User: What surface does this minibinder cover on its target, an SCP2 domain-containing protein from Pseudomonadota?

Target: MSLHPELAEHIEQAFPGRLAAPPQVAQDALTLILDNGVMLTVHYAAEDAYSLRWRTGLGPDAAEMGIDTAPTHPELATAPNHLHLDDGRVVPDPVTRVGANAAANLAALVEALLHDPLMKDKTA

Starting binder: SEAEARRHGARLFREMLEEKARTGISFEDAYESLKRRGVPEAALRYFQYAFIAENSSLEEFERFANQ

Co-folded model of the target and the binder:
Amino acid sequence: MSLHPELAEHIEQAFPGRLAAPPQVAQDALTLILDNGVMLTVHYAAEDAYSLRWRTGLGPDAAEMGIDTAPTHPELATAPNHLHLDDGRVVPDPVTRVGANAAANLAALVEALLHDPLMKDKTA
Amino acid sequence: SEAEARRHGARLFREMLEEKARTGISFEDAYESLKRRGVPEAALRYFQYAFIAENSSLEEFERFANQ
Repeated sequence: MSLHPELAEHIEQAFPGRLAAPPQVAQDALTLILDNGVMLTVHYAAEDAYSLRWRTGLGPDAAEMGIDTAPTHPELATAPNHLHLDDGRVVPDPVTRVGANAAANLAALVEALLHDPLMKDKTA
Repeated sequence: SEAEARRHGARLFREMLEEKARTGISFEDAYESLKRRGVPEAALRYFQYAFIAENSSLEEFERFANQ
């Protein structure tokens, strides 16, 4: 059973008026468009296996960043989860925790993206 | 071994991508099918990781899985 429909409902309830369009639930993904222009694509395979990628806008100059839990960066303090910065660096994940439930992690990310899509205050 | 589980999970994911191209099978349906067929949990974990890595760094994950 996919987590994406219940996550869509949770985000709509938690962030009223902050989504530019209704959440789009597809077969294996959830797409959120925030009122500041961020497009966030959500892939959950399990509560502790996720990819959360976003673009800061639709133009060719938009930054793209993402958090995922693939165990490809075991050296990071937050392993397995990590943040891909827009310049290609991979750093510790400042937002999500593998032990937290999916709704809590996604809400924390949406809150952070509404504040600062590039997360400069969390990655400086 | 963990290395075997990584390779097994990555291989299953590639097979799912091929089947998805033919039939449109979802990740969720493919996962449940593998689970019903008794695929070891360790390989299923790496199957899940391959799915999320497809949208981040799938090539990096595959190199990791094939070491």

Advisor: It lies across target strands bearing H43, A45, A49 to S51 and D68, and reaches the loops around M1, Q27, D28, D48 and T69 to H73. Binder helix 3 covers the middle, flanked by helices 2 and 4. Every structure and outcome here is computed, with no measured affinity behind it.

User: What does F27K do at the start of binder helix 2?

Advisor: F27 rests against target A45 and makes a backbone hydrogen bond with target D28. The candidate is far inferior to the start by the score. No reliable pose emerges, perhaps because a flexible, charged lysine is a poor cover for alanine's methyl group.

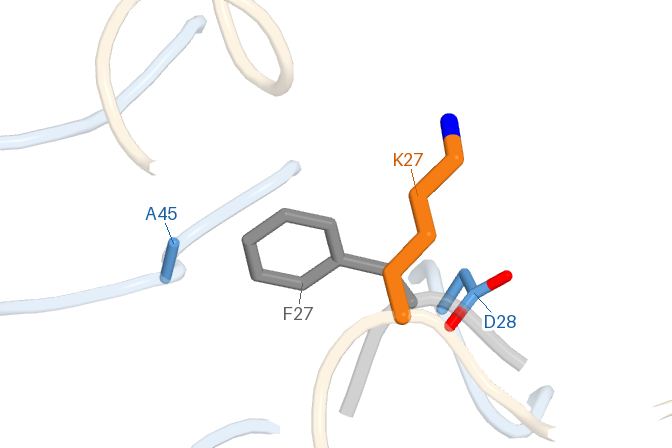
F27K is shown with target D28 and A45, with the old side chain gray, the new one orange and target residues blue. Each close-up shows one of several predicted models, with close polar atoms joined by dashes; the text counts only contacts that most of the models share.

User: How about R45E/F51R in helix 3?

Advisor: Binder R45 forms a salt bridge with target D48, while F51 lies against target D28, H43 and A45. By the score, this pair is far inferior, and its placement is uncertain. Putting an acid near an acid could hurt, as could charging a packed site, but the effects cannot be separated here.

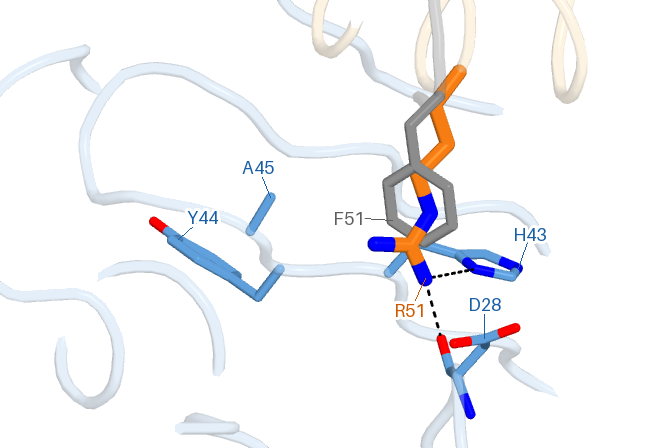
F51R is shown with target D28, H43, Y44 and A45.

User: What happens with F27Y?

Advisor: This adds a hydroxyl to the ring that meets target A45, and the result is inferior by the score. Tyrosine keeps the original contacts and also presses against target D28. Binder E28 gains a backbone hydrogen bond with that aspartate but brings like charges together, and binder S56 loses its hydrogen bond to target S51. These shifts may outweigh the added packing.

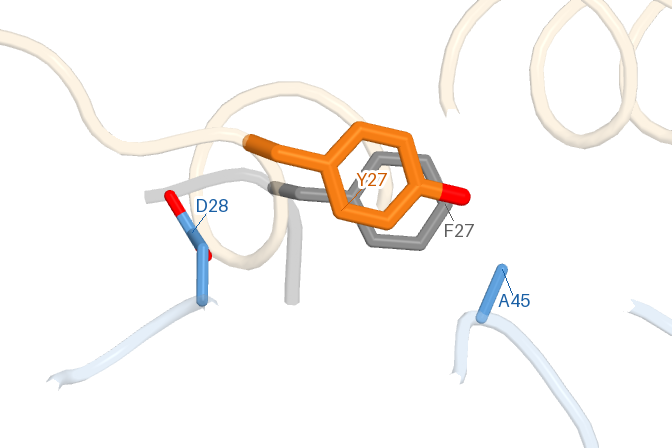
F27Y appears beside target D28 and A45.

User: And Q48Y in helix 3?

Advisor: Binder Q48 sits against target A45 and hydrogen-bonds to its backbone. Tyrosine proves far inferior by the score. There is no dependable pose to inspect, but a rigid ring may be too bulky this close to the strand.

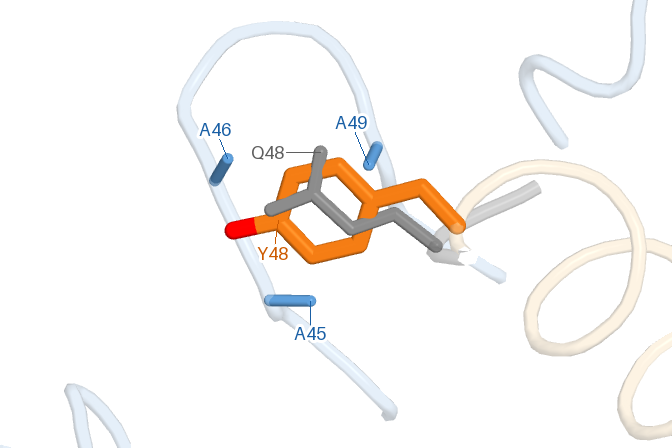
Q48Y is drawn with target A45, A46 and A49.

User: What comes of K20E/S26H?

Advisor: K20 in binder helix 1 pairs with the charge of target D28, and S26 in the following loop touches target Q27. The candidate is inferior by the score. E20 finds no lasting partner, and H26 only grazes target Q27 and D28. Binder E28 again approaches target D28, while binder S56 trades its bond to target S51 for contact with target H84. Poorer charge matching is plausible, though either substitution could be responsible.

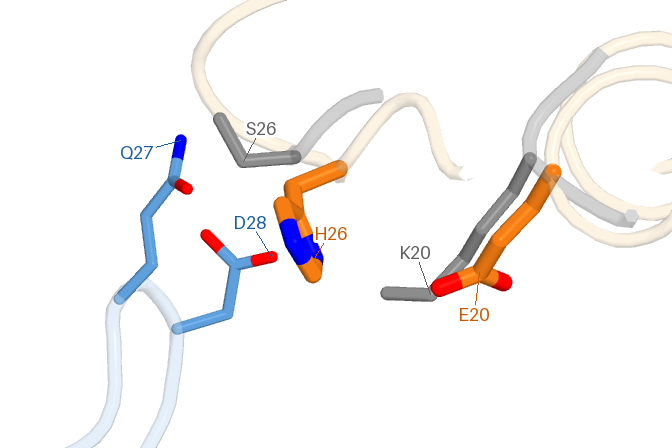
K20E/S26H is shown with target Q27 and D28.

User: What about E60N in helix 4?

Advisor: Binder E60 leans on target T72 and hydrogen-bonds to target H73. The candidate is about level by the score, so the start remains the best design so far. Asparagine still touches target T72 and hydrogen-bonds to it and to target D68, suggesting that one polar arrangement can stand in for another.

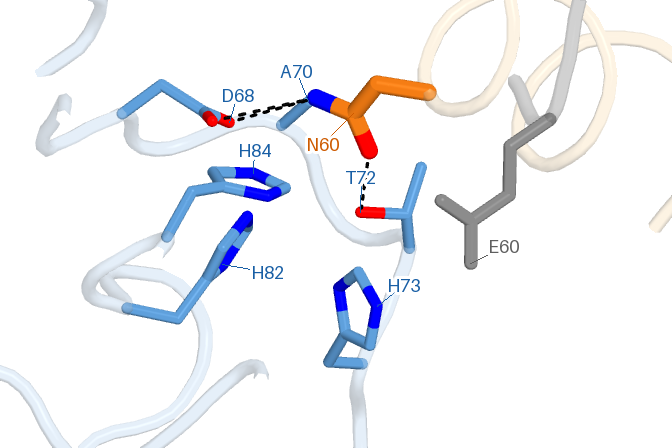
E60N appears among target D68, A70, T72, H73, H82 and H84.

User: How does R45Y fare?

Advisor: It replaces the arginine paired with target D48 and is far inferior by the score. The binder cannot be placed with confidence. Since this substitution comes alone, it suggests that a positive charge facing that aspartate matters.

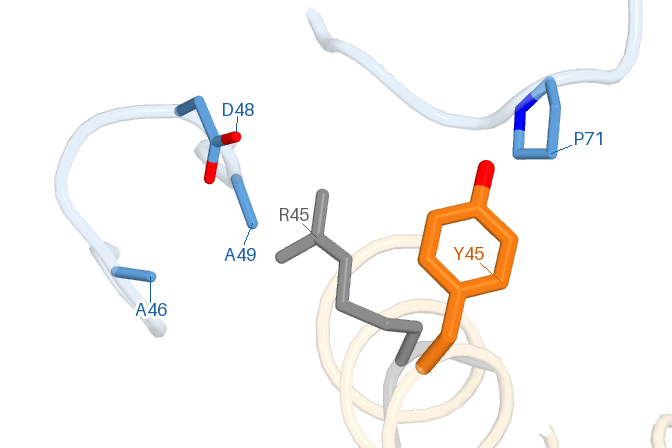
R45Y is drawn with target A46, D48, A49 and P71.

User: What does F51H do?

Advisor: The binder's phenylalanine spans target D28, H43 and A45. By the score, histidine is far inferior, and it yields no trustworthy pose. Aromatic character alone seems insufficient, as a smaller, more polar ring probably covers this patch less well.

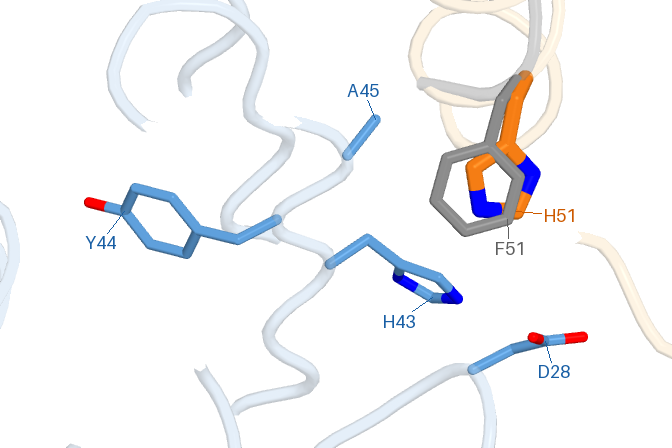
F51H is shown beside target D28, H43, Y44 and A45.

User: And E28V in helix 2?

Advisor: Binder E28 touches target M1 and hydrogen-bonds to its backbone. This candidate is far superior by the score and becomes the best design so far. Valine nestles against target M1 and S2. Elsewhere, binder K20 gains a hydrogen bond to target Q27, N55 gains a backbone bond with target S51, and I52 exchanges target T69 for target A45. A compact nonpolar group may suit the target's N-terminus, and removing an acid near target D28 may also help.

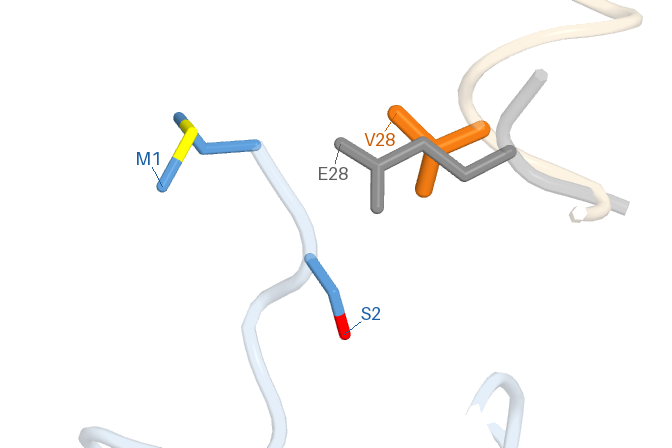
E28V appears with target M1 and S2.

User: With V28 kept, what does I52A do in helix 3?

Advisor: Binder I52 covers target A45, A49, Y50 and S51. Alanine is far inferior to the best design so far by the score. It reaches only target A49 and Y50, and binder N55 and S56 lose their hydrogen bonds with target S51. A lone methyl probably leaves this central site underfilled.

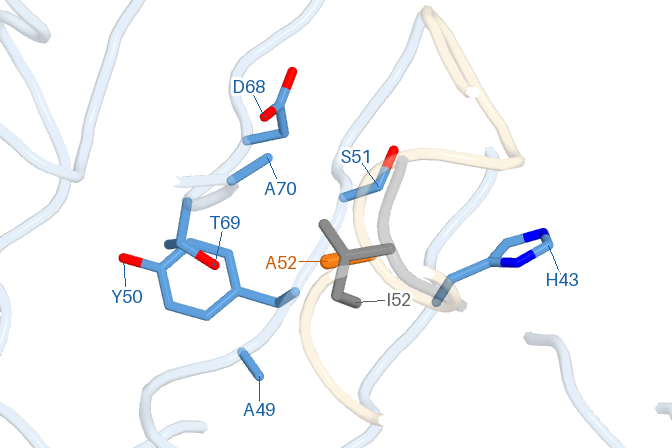
I52A is shown with target H43, A49, Y50, S51, D68, T69 and A70.

User: What about I52V?

Advisor: This takes one carbon from the same isoleucine over the target's strands. It too is far inferior by the score. Valine contacts target A49, Y50, S51 and A70 but leaves A45. Binder K20 and G24 lose their bonds to the target's Q27 and D28 loop, while binder S26 and V28 form new ones there. The binder may sit differently, but the contacts do not clearly explain so large a drop.

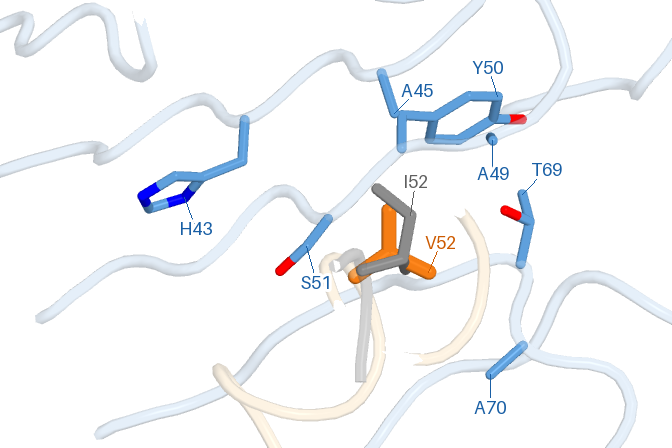
I52V is drawn with target H43, A45, A49, Y50, S51, T69 and A70.

User: How does F27L/E60R turn out?

Advisor: Binder F27 still meets target D28 and A45. E60 now lies against target D68, A70 and T72, hydrogen-bonding to target T72, H82 and H84. The pair is far inferior by the score, with no convincing pose. Losing the flat ring or disrupting that polar network could each be to blame.

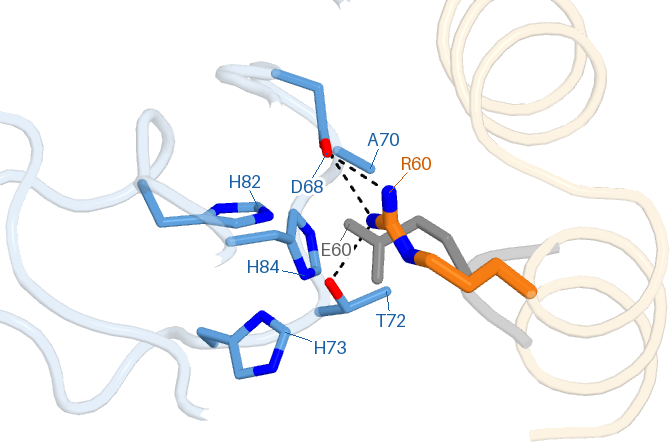
E60R appears with target D68, A70, T72, H73, H82 and H84.

User: What does Q67M do at the binder's C-terminus?

Advisor: Q67 hydrogen-bonds to the backbone of target P71. Methionine is superior by the score and joins V28 in the best design so far. It lies along target P71 and T72, where its flexible nonpolar chain likely suits the proline ring and threonine methyl.

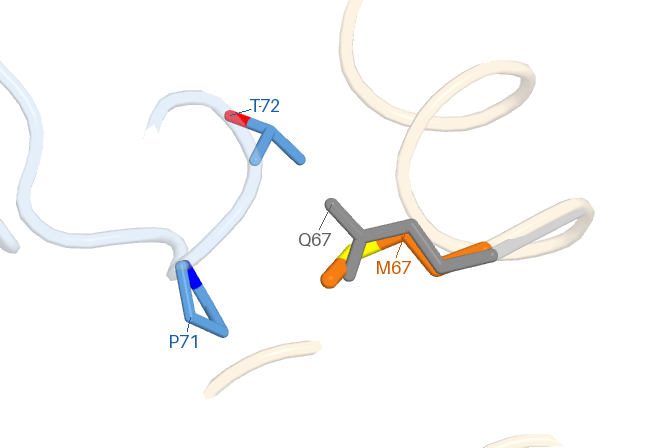
Q67M is shown beside target P71 and T72.

User: And M16Y/I52V?

Advisor: M16 in binder helix 1 has no persistent target contact, while I52 covers target A45, A49, Y50, S51 and A70. By the score the pair is superior, so both substitutions carry forward. Y16 just brushes target D28, and V52 leaves target A45 while adding target D68 and T69. Binder K20 loses its bonds to target Q27 and D28. Valine fares badly without Y16 and M67, so its effect appears to depend on context, and neither substitution can take sole credit.

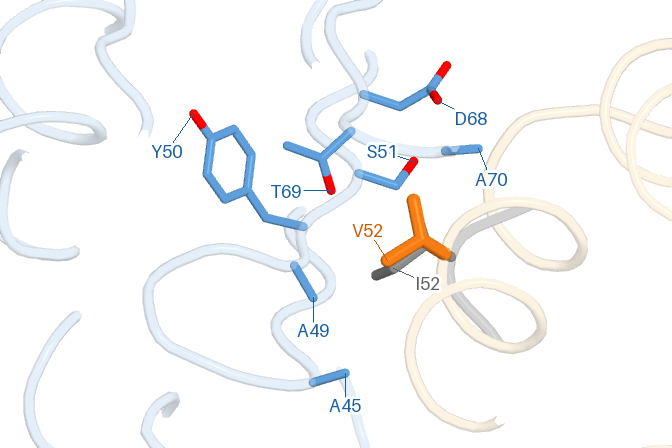
I52V appears with target A45, A49, Y50, S51, D68, T69 and A70.

User: What happens with F27E?

Advisor: Binder F27 retains its contact with target A45 and its backbone bond with target D28. Glutamate is far inferior by the score and leaves the pose unresolved. It probably sacrifices nonpolar packing while bringing a negative charge toward that aspartate.

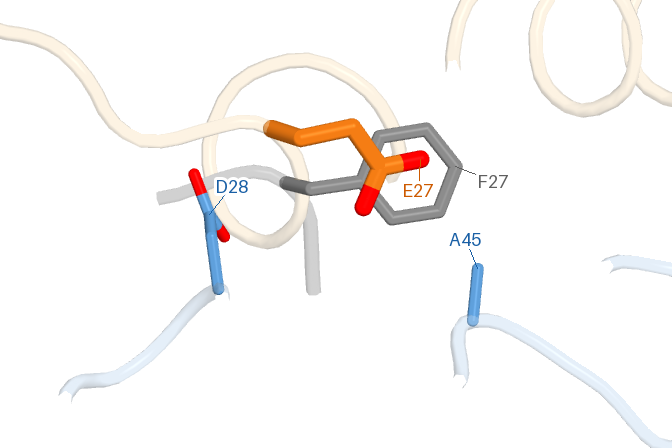
F27E is drawn with target D28 and A45.

User: How about I25T, in the loop before helix 2?

Advisor: Binder I25 only skims target Q27. The candidate is roughly equal by the score and is not kept. T25 makes a backbone hydrogen bond with target Q27, but the side chain itself seems to contribute little.

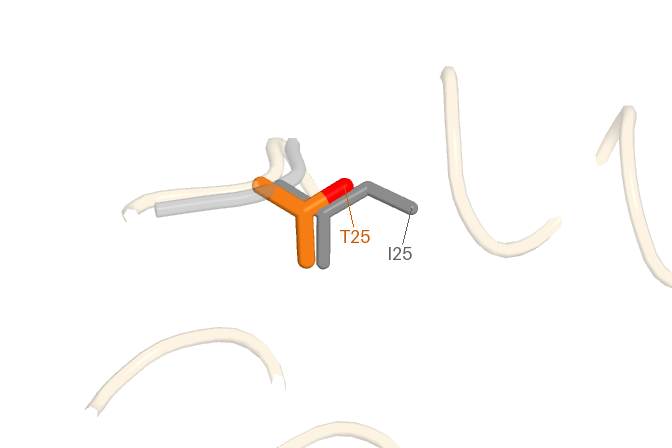
I25T is shown with no target residue near enough to draw.

User: What does Q48F/V52Y do?

Advisor: Binder Q48 rests on target A45, and V52 fits against target A49 to S51 and D68 to A70. The candidate is far inferior by the score and has no reliable placement. The large rings may crowd helix 3 off the strands, though their separate effects are unknown.

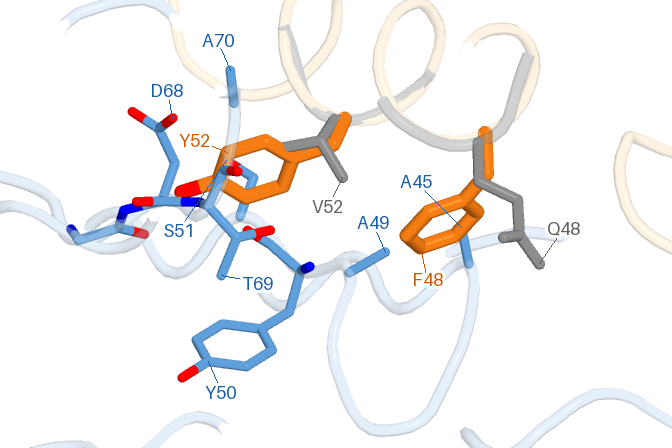
Q48F/V52Y is laid onto the earlier design's pose, with target A45, A49 to S51 and I67 to A70.

User: Which design is best overall, and what does this target want?

Advisor: The best carries M16Y/E28V/I52V/Q67M. It is far superior to the start by the score, and its interface is predicted with confidence.

Final binder: SEAEARRHGARLFREYLEEKARTGISFVDAYESLKRRGVPEAALRYFQYAFVAENSSLEEFERFANM

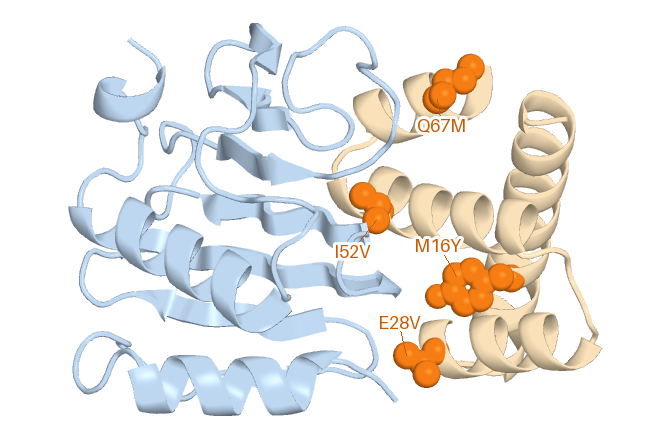
The final complex shows the target in pale blue and the binder in pale orange, with side chains changed from the start as orange spheres.

The predictions favor phenylalanines at binder positions 27 and 51 around target D28 and A45, arginine at 45 opposite target D48, and glutamine at 48 against the strand. Binder position 52 suits a branched aliphatic residue, with isoleucine or valine depending on the rest of the sequence. At the edges, they favor nonpolar side chains: valine at 28 against the target's N-terminus and methionine at 67 against target P71 and T72. Binder N55, S56 and E60 supply hydrogen bonds, and asparagine at 60 is tolerated in the starting design.

For predicted binding, the things to avoid in the binder are charge or an added hydroxyl at 27, a polar side chain at 51, loss of the positive charge at 45, aromatic bulk at 48, and shrinking 52 to alanine.